Side-chain choices for a minibinder against a DUF3168 protein

The target is a DUF3168 domain-containing protein from Coriobacteriia. Its site combines loops, strand residues and a short stretch of helix, and a 67-residue minibinder meets it with two helices.

Target sequence: MDIERVVAKRLMDATGIKCVPDVPRERPDEFVQVTLAATSATRFIQSPRVLATSWAKTRRRAREIAEAVERACSAIEDEPNVFSAVSDGTYRWDDPDTGTPRYQTNINLTICE

Starting binder sequence: SSEEEQKRRIIEQTLRTLARGLRKIAARALIGAEYDTDASNAMSLEEAIELSAELIEESVSFIEAVL

This is the structural model for those sequences.
């Protein structure tokens, strides 16, 4: 399962905000980048940690997007193979290169194949 | 205390994940039994039993680590 694309699609459907695995070459004014940070697994169960980084032109807008992402985690649980998707913190992390406002949300998942 | 409340929240989330996972496993097993199909959302009874047991064991191990 390509968990980055699965999570990005569910978050985009739920929030209406562009959610993508990679930073686009032509960056929109606001978007969510979804990256896999870590995974642990047993024989059939995986526990991915996914980072949803909300980018926007203003700090206030980036925070609003991050709050929408947090509320949308339940939409990720609609995937048949996802047992849970729970936000585990959101913190401010402006882009060091450009100063663009960002908030990063940690999402812990439990999934099967 | 705040630590004990956090432990309670973690255990509750683990049990909710277990309950949701078991319902999803059962639903996929019912599709497999009803249609006898290899569709990606279907699951044999044997697979459902094995996945359920693993989910329960992982949940127990996680709760033990929290306590």

Binder helix 1 lies along the target's Glu77 to Val86 stretch, while helix 2 faces the target loop from Thr42 to Ile45. Every structure and binding effect described here is computed, not measured. Each candidate edits the incumbent, the best binder so far.

Candidate 1. Q: What does Leu51→Ala do in helix 2? A: It is predicted to strengthen binding greatly, and this becomes the incumbent. Leucine rests against target Phe44, Ile45 and Cys112, whereas alanine keeps only Phe44. However, binder Arg28 gains hydrogen bonds to the backbone of target Cys112 and Glu113, and binder Glu47 now meets Phe44. The smaller side chain may let its neighbours settle closer.

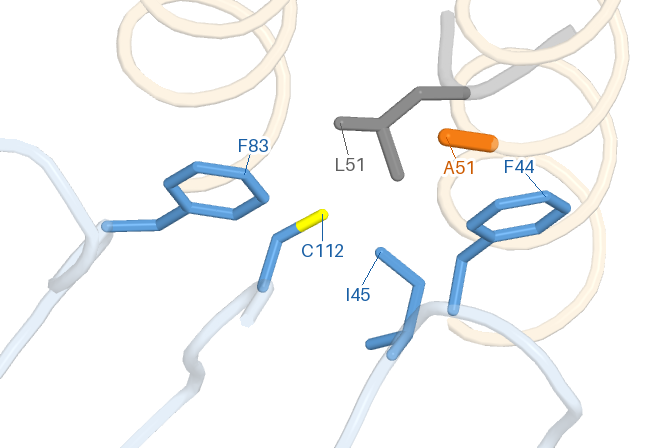
Leu51→Ala, with the old side chain gray, the new one orange, and target Phe44, Ile45, Phe83 and Cys112 blue. Throughout, dashed lines are the polar contacts of just the one model drawn; some don't hold up in repeat predictions, and the text doesn't count them.

Candidate 2. Q: How does Arg28→Leu, in helix 1, fare? A: It is predicted to bind far worse. Arginine hydrogen-bonds to target Asn81 and the backbone of Cys112 and Glu113, which a leucine side chain cannot do. That loss is the likely cause, though the edited binder cannot be placed reliably on the target.

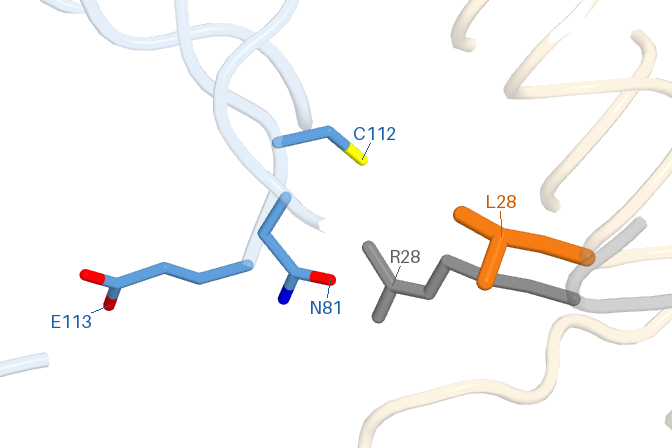
Arg28→Leu beside target Asn81, Cys112 and Glu113.

Candidate 3. Q: What about Thr17→Lys in helix 1 with Leu55→Ile in helix 2? A: The pair is expected to hurt badly, and no dependable bound arrangement emerges. In the incumbent, Thr17 nestles against target Phe83, Ser84 and Thr110 and hydrogen-bonds to Ser84, while binder Leu55 touches target Ile45 and Phe83. This candidate alone cannot separate the two edits.

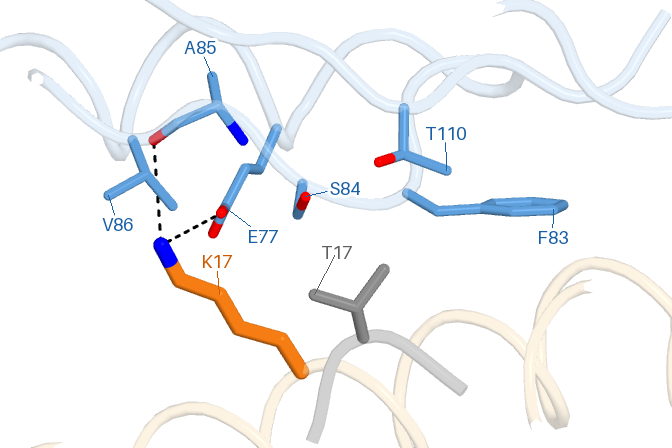
Thr17→Lys near target Phe83, Ser84, Val86 and Thr110.

Candidate 4. Q: What follows from Gly21→Ala in helix 1? A: Binding is predicted to weaken sharply. Glycine only grazes target Phe83, and with alanine the binder's placement becomes uncertain. Alanine usually suits a helix better, but here there may be no room for even a methyl group.

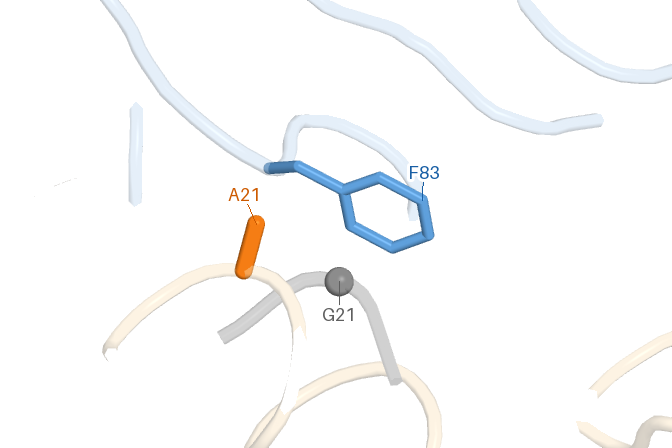
Gly21→Ala opposite target Phe83.

Candidate 5. Q: And Leu55→Ile on its own? A: It is predicted to be neutral, so the incumbent stays. Both hydrophobic isomers lie against target Ile45 and Phe83, and a new hydrogen bond from binder Glu54 to the Ile45 backbone brings no clear benefit. This points to Thr17→Lys as the main problem in candidate 3, perhaps because a long, charged side chain fits that spot poorly.

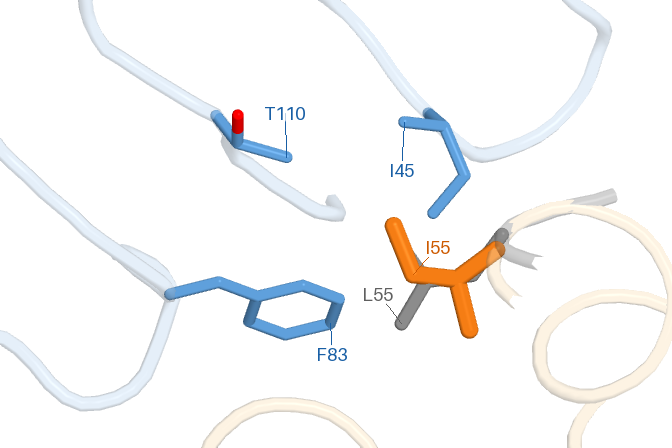
Leu55→Ile with target Ile45, Phe83 and Thr110.

Candidate 6. Q: How does Glu58→Ala, further along helix 2, compare? A: It is predicted to bind worse. Glutamate leans on target Thr42, while alanine makes no lasting contact with the target, presumably because it is too short.

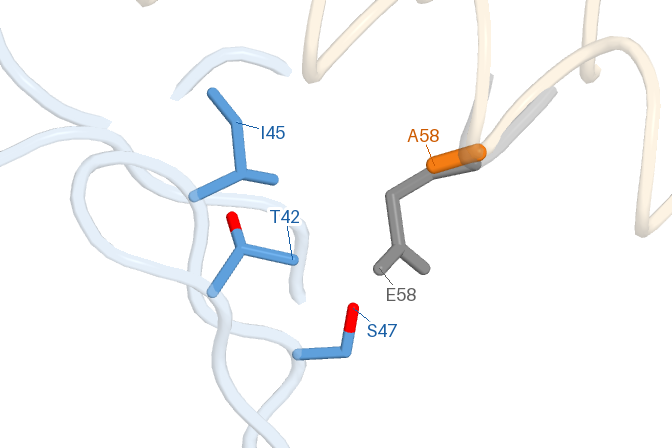
Glu58→Ala near target Thr42, Ile45 and Ser47.

Candidate 7. Q: What happens with Phe62→Thr, late in helix 2? A: The edit is expected to help, and it joins Ala51 in the incumbent. Neither the aromatic ring nor the small polar replacement touches the target consistently, so the contacts do not explain the gain.

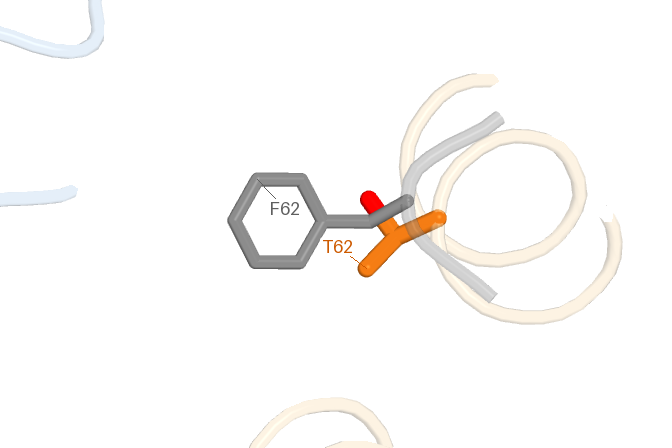
Phe62→Thr, with no target residue near enough to draw.

Candidate 8. Q: What is the effect of Glu54→Asp in helix 2? A: It is predicted to be deleterious. Glutamate hydrogen-bonds to target Thr42 and the backbone of Arg43 and Phe44. Aspartate holds on to Thr42 and Phe44 but loses both the bond and the packing with Arg43. The charge is unchanged, so reach seems to matter.

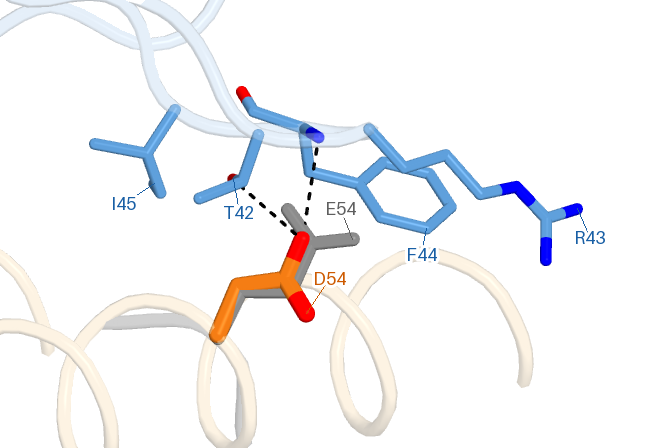
Glu54→Asp at target Thr42, Arg43, Phe44 and Ile45.

Candidate 9. Q: And Glu54→Arg? A: This candidate is predicted to bind far worse. Glutamate's hydrogen bonds vanish, and arginine merely brushes target Thr42, Arg43 and Ile45. The loop probably wants a hydrogen-bond acceptor, whereas arginine is a donor and brings positive charge near Arg43.

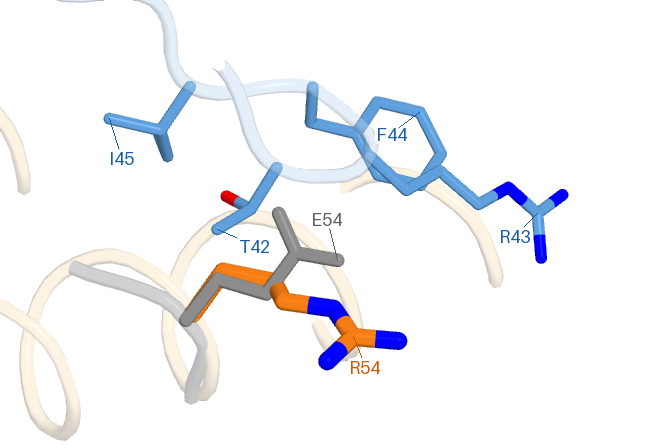
Glu54→Arg beside the target loop from Thr42 to Ile45.

Candidate 10. Q: What do Gln13→Thr and Arg28→Val do together in helix 1? A: They are predicted to weaken binding greatly. Threonine scarcely reaches target Val86, where glutamine rested, and valine loses arginine's hydrogen bonds. Binder Arg20 trades its salt bridge with target Glu77 for a backbone bond and stops packing against target Phe83. New salt bridges, from binder Arg16 and Glu50 to target Glu77 and Arg43 respectively, do not compensate. Candidate 2 makes the loss of Arg28 a suspect, but neither edit is isolated.

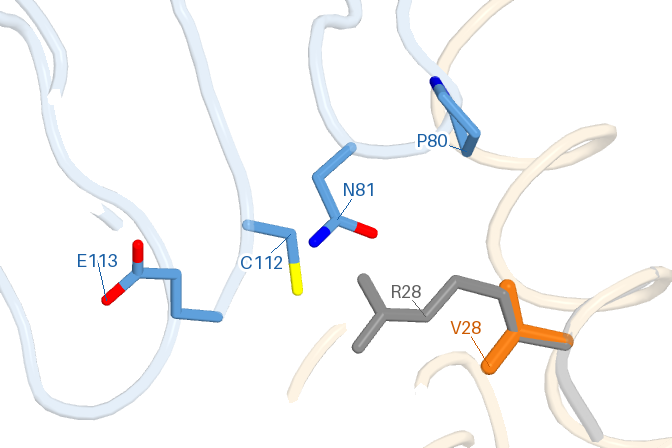
Arg28→Val near target Pro80, Asn81, Cys112 and Glu113.

Candidate 11. Q: How does Glu58→Ile fare in helix 2? A: It is predicted to be beneficial and is carried forward. In the incumbent, glutamate now touches target Thr42 and Ile45. Isoleucine touches both too, and binder Glu50 gains a salt bridge to target Arg43. Since alanine fared worse here, the position plausibly rewards nonpolar bulk that reaches the loop.

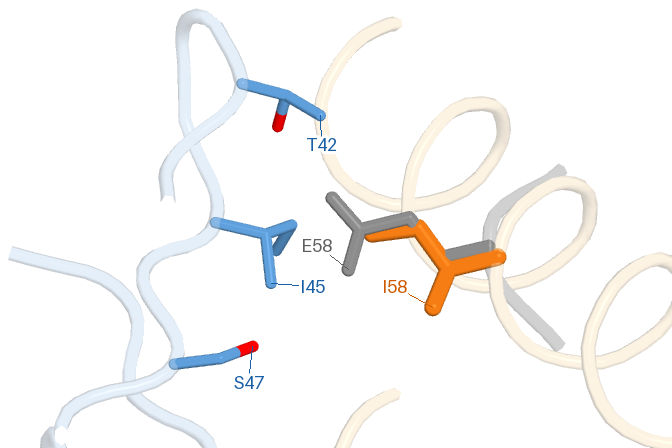
Glu58→Ile with target Thr42, Ile45 and Ser47.

Candidate 12. Q: What about Arg20→Ile in helix 1 with Glu54→Pro in helix 2? A: Together they are expected to hurt severely. Ile20 still touches target Phe83 but gives up the bond to its backbone and the salt bridge to target Glu77. Pro54 keeps only packing against target Thr42. Binder Ile58 loses its contacts, although binder Met43 reaches target Phe44. Proline may also distort the helix, but the blame cannot be apportioned.

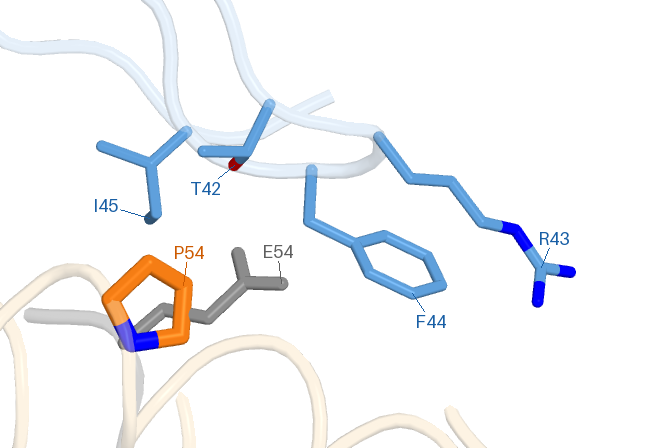
Glu54→Pro facing target Thr42, Arg43, Phe44 and Ile45.

Candidate 13. Q: What does Glu54→Phe do? A: It is predicted to be strongly deleterious. The ring still lies against target Thr42, Arg43 and Phe44, but the hydrogen bonds are gone, and binder Glu47 parts from Phe44. Packing alone apparently cannot replace glutamate's polar grip.

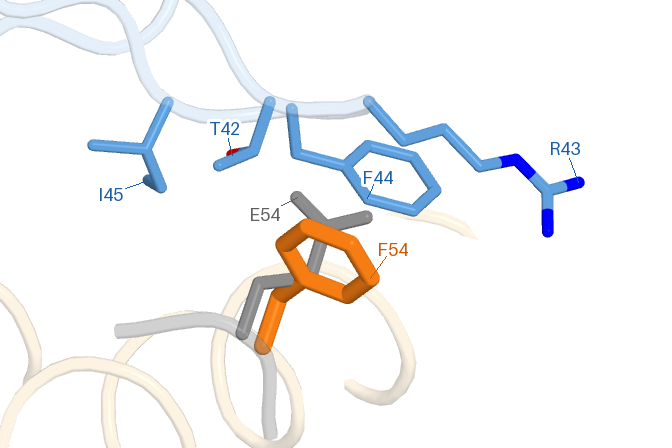
Glu54→Phe alongside target residues Thr42 to Ile45.

Candidate 14. Q: How does Glu47→Arg, early in helix 2, compare? A: Predicted binding is about the same, and the incumbent stands. Either side chain rests on target Phe44, and arginine adds a hydrogen bond to the backbone of target Glu113. The sign of the charge seems to matter little here.

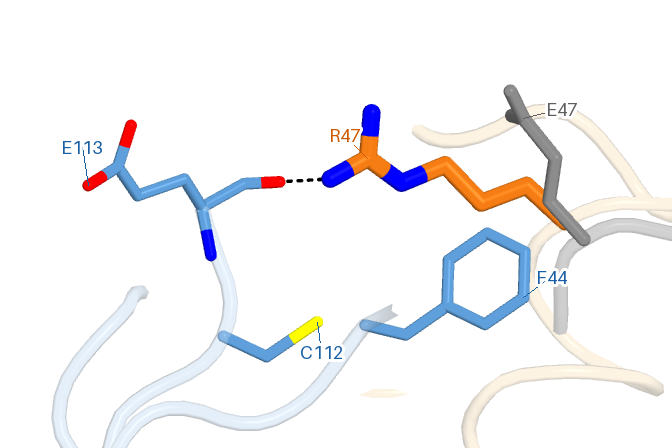
Glu47→Arg near target Phe44, Cys112 and Glu113.

Candidate 15. Q: What follows from Asn41→Ala in the binder's loop? A: It is predicted to be neutral and is not kept. Asparagine touches target Pro80 and alanine has no stable contact, suggesting that this interaction contributes little.

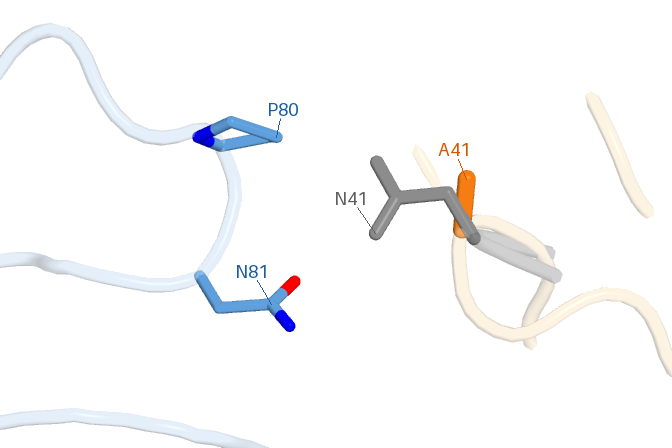
Asn41→Ala beside target Pro80 and Asn81.

Candidate 16. Q: What happens with Asp36→Gly in the binder's loop and Glu47→Asn in helix 2? A: The candidate is predicted to bind better and becomes the incumbent. Position 36 has no persistent target contact either way, and Asn47 meets target Phe44 as glutamate did. Binder Thr17 regains packing against target Phe83, a contact that had lapsed. Both edits remove negative charge, but the contacts offer no clear explanation, and neither edit can take sole credit.

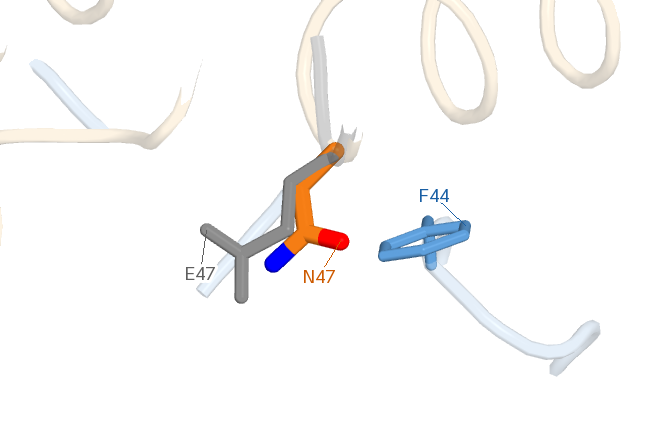
Glu47→Asn next to target Phe44.

Candidate 16 is the best overall, carrying Asp36→Gly, Glu47→Asn, Leu51→Ala, Glu58→Ile and Phe62→Thr. It is predicted to bind far better than the start, with a confidently modelled interface.

Final binder sequence: SSEEEQKRRIIEQTLRTLARGLRKIAARALIGAEYGTDASNAMSLENAIEASAELIEISVSTIEAVL

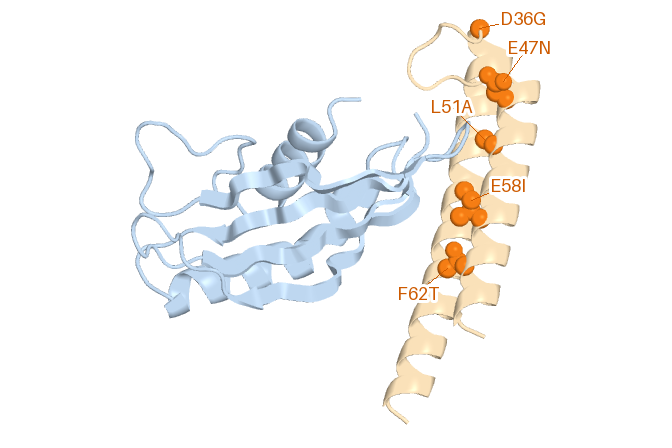
The final complex, with the target pale blue, the binder pale orange, and side chains that differ from the start as orange spheres.

What, then, does this target want? On binder helix 1, the predictions favor compact Thr17 and Gly21 near target Phe83, followed by Arg28, a long donor that reaches target Asn81 and the Cys112 and Glu113 backbone. Binder Arg20 pairs with target Glu77, and binder Lys24 bonds to nearby target backbone, though neither is tested alone.

On helix 2, they favor glutamate at 54 to hydrogen-bond with the target's Thr42 to Phe44 segment, small alanine at 51, leucine or isoleucine at 55, and isoleucine at 58. Threonine is preferred to phenylalanine at 62 for unclear reasons, while binder positions 41 and 47 appear tolerant. The predictions argue against enlarging binder residue 21 and probably 17, making 28 hydrophobic, trimming 58 to alanine, or replacing Glu54 with a shorter, positive or nonpolar side chain.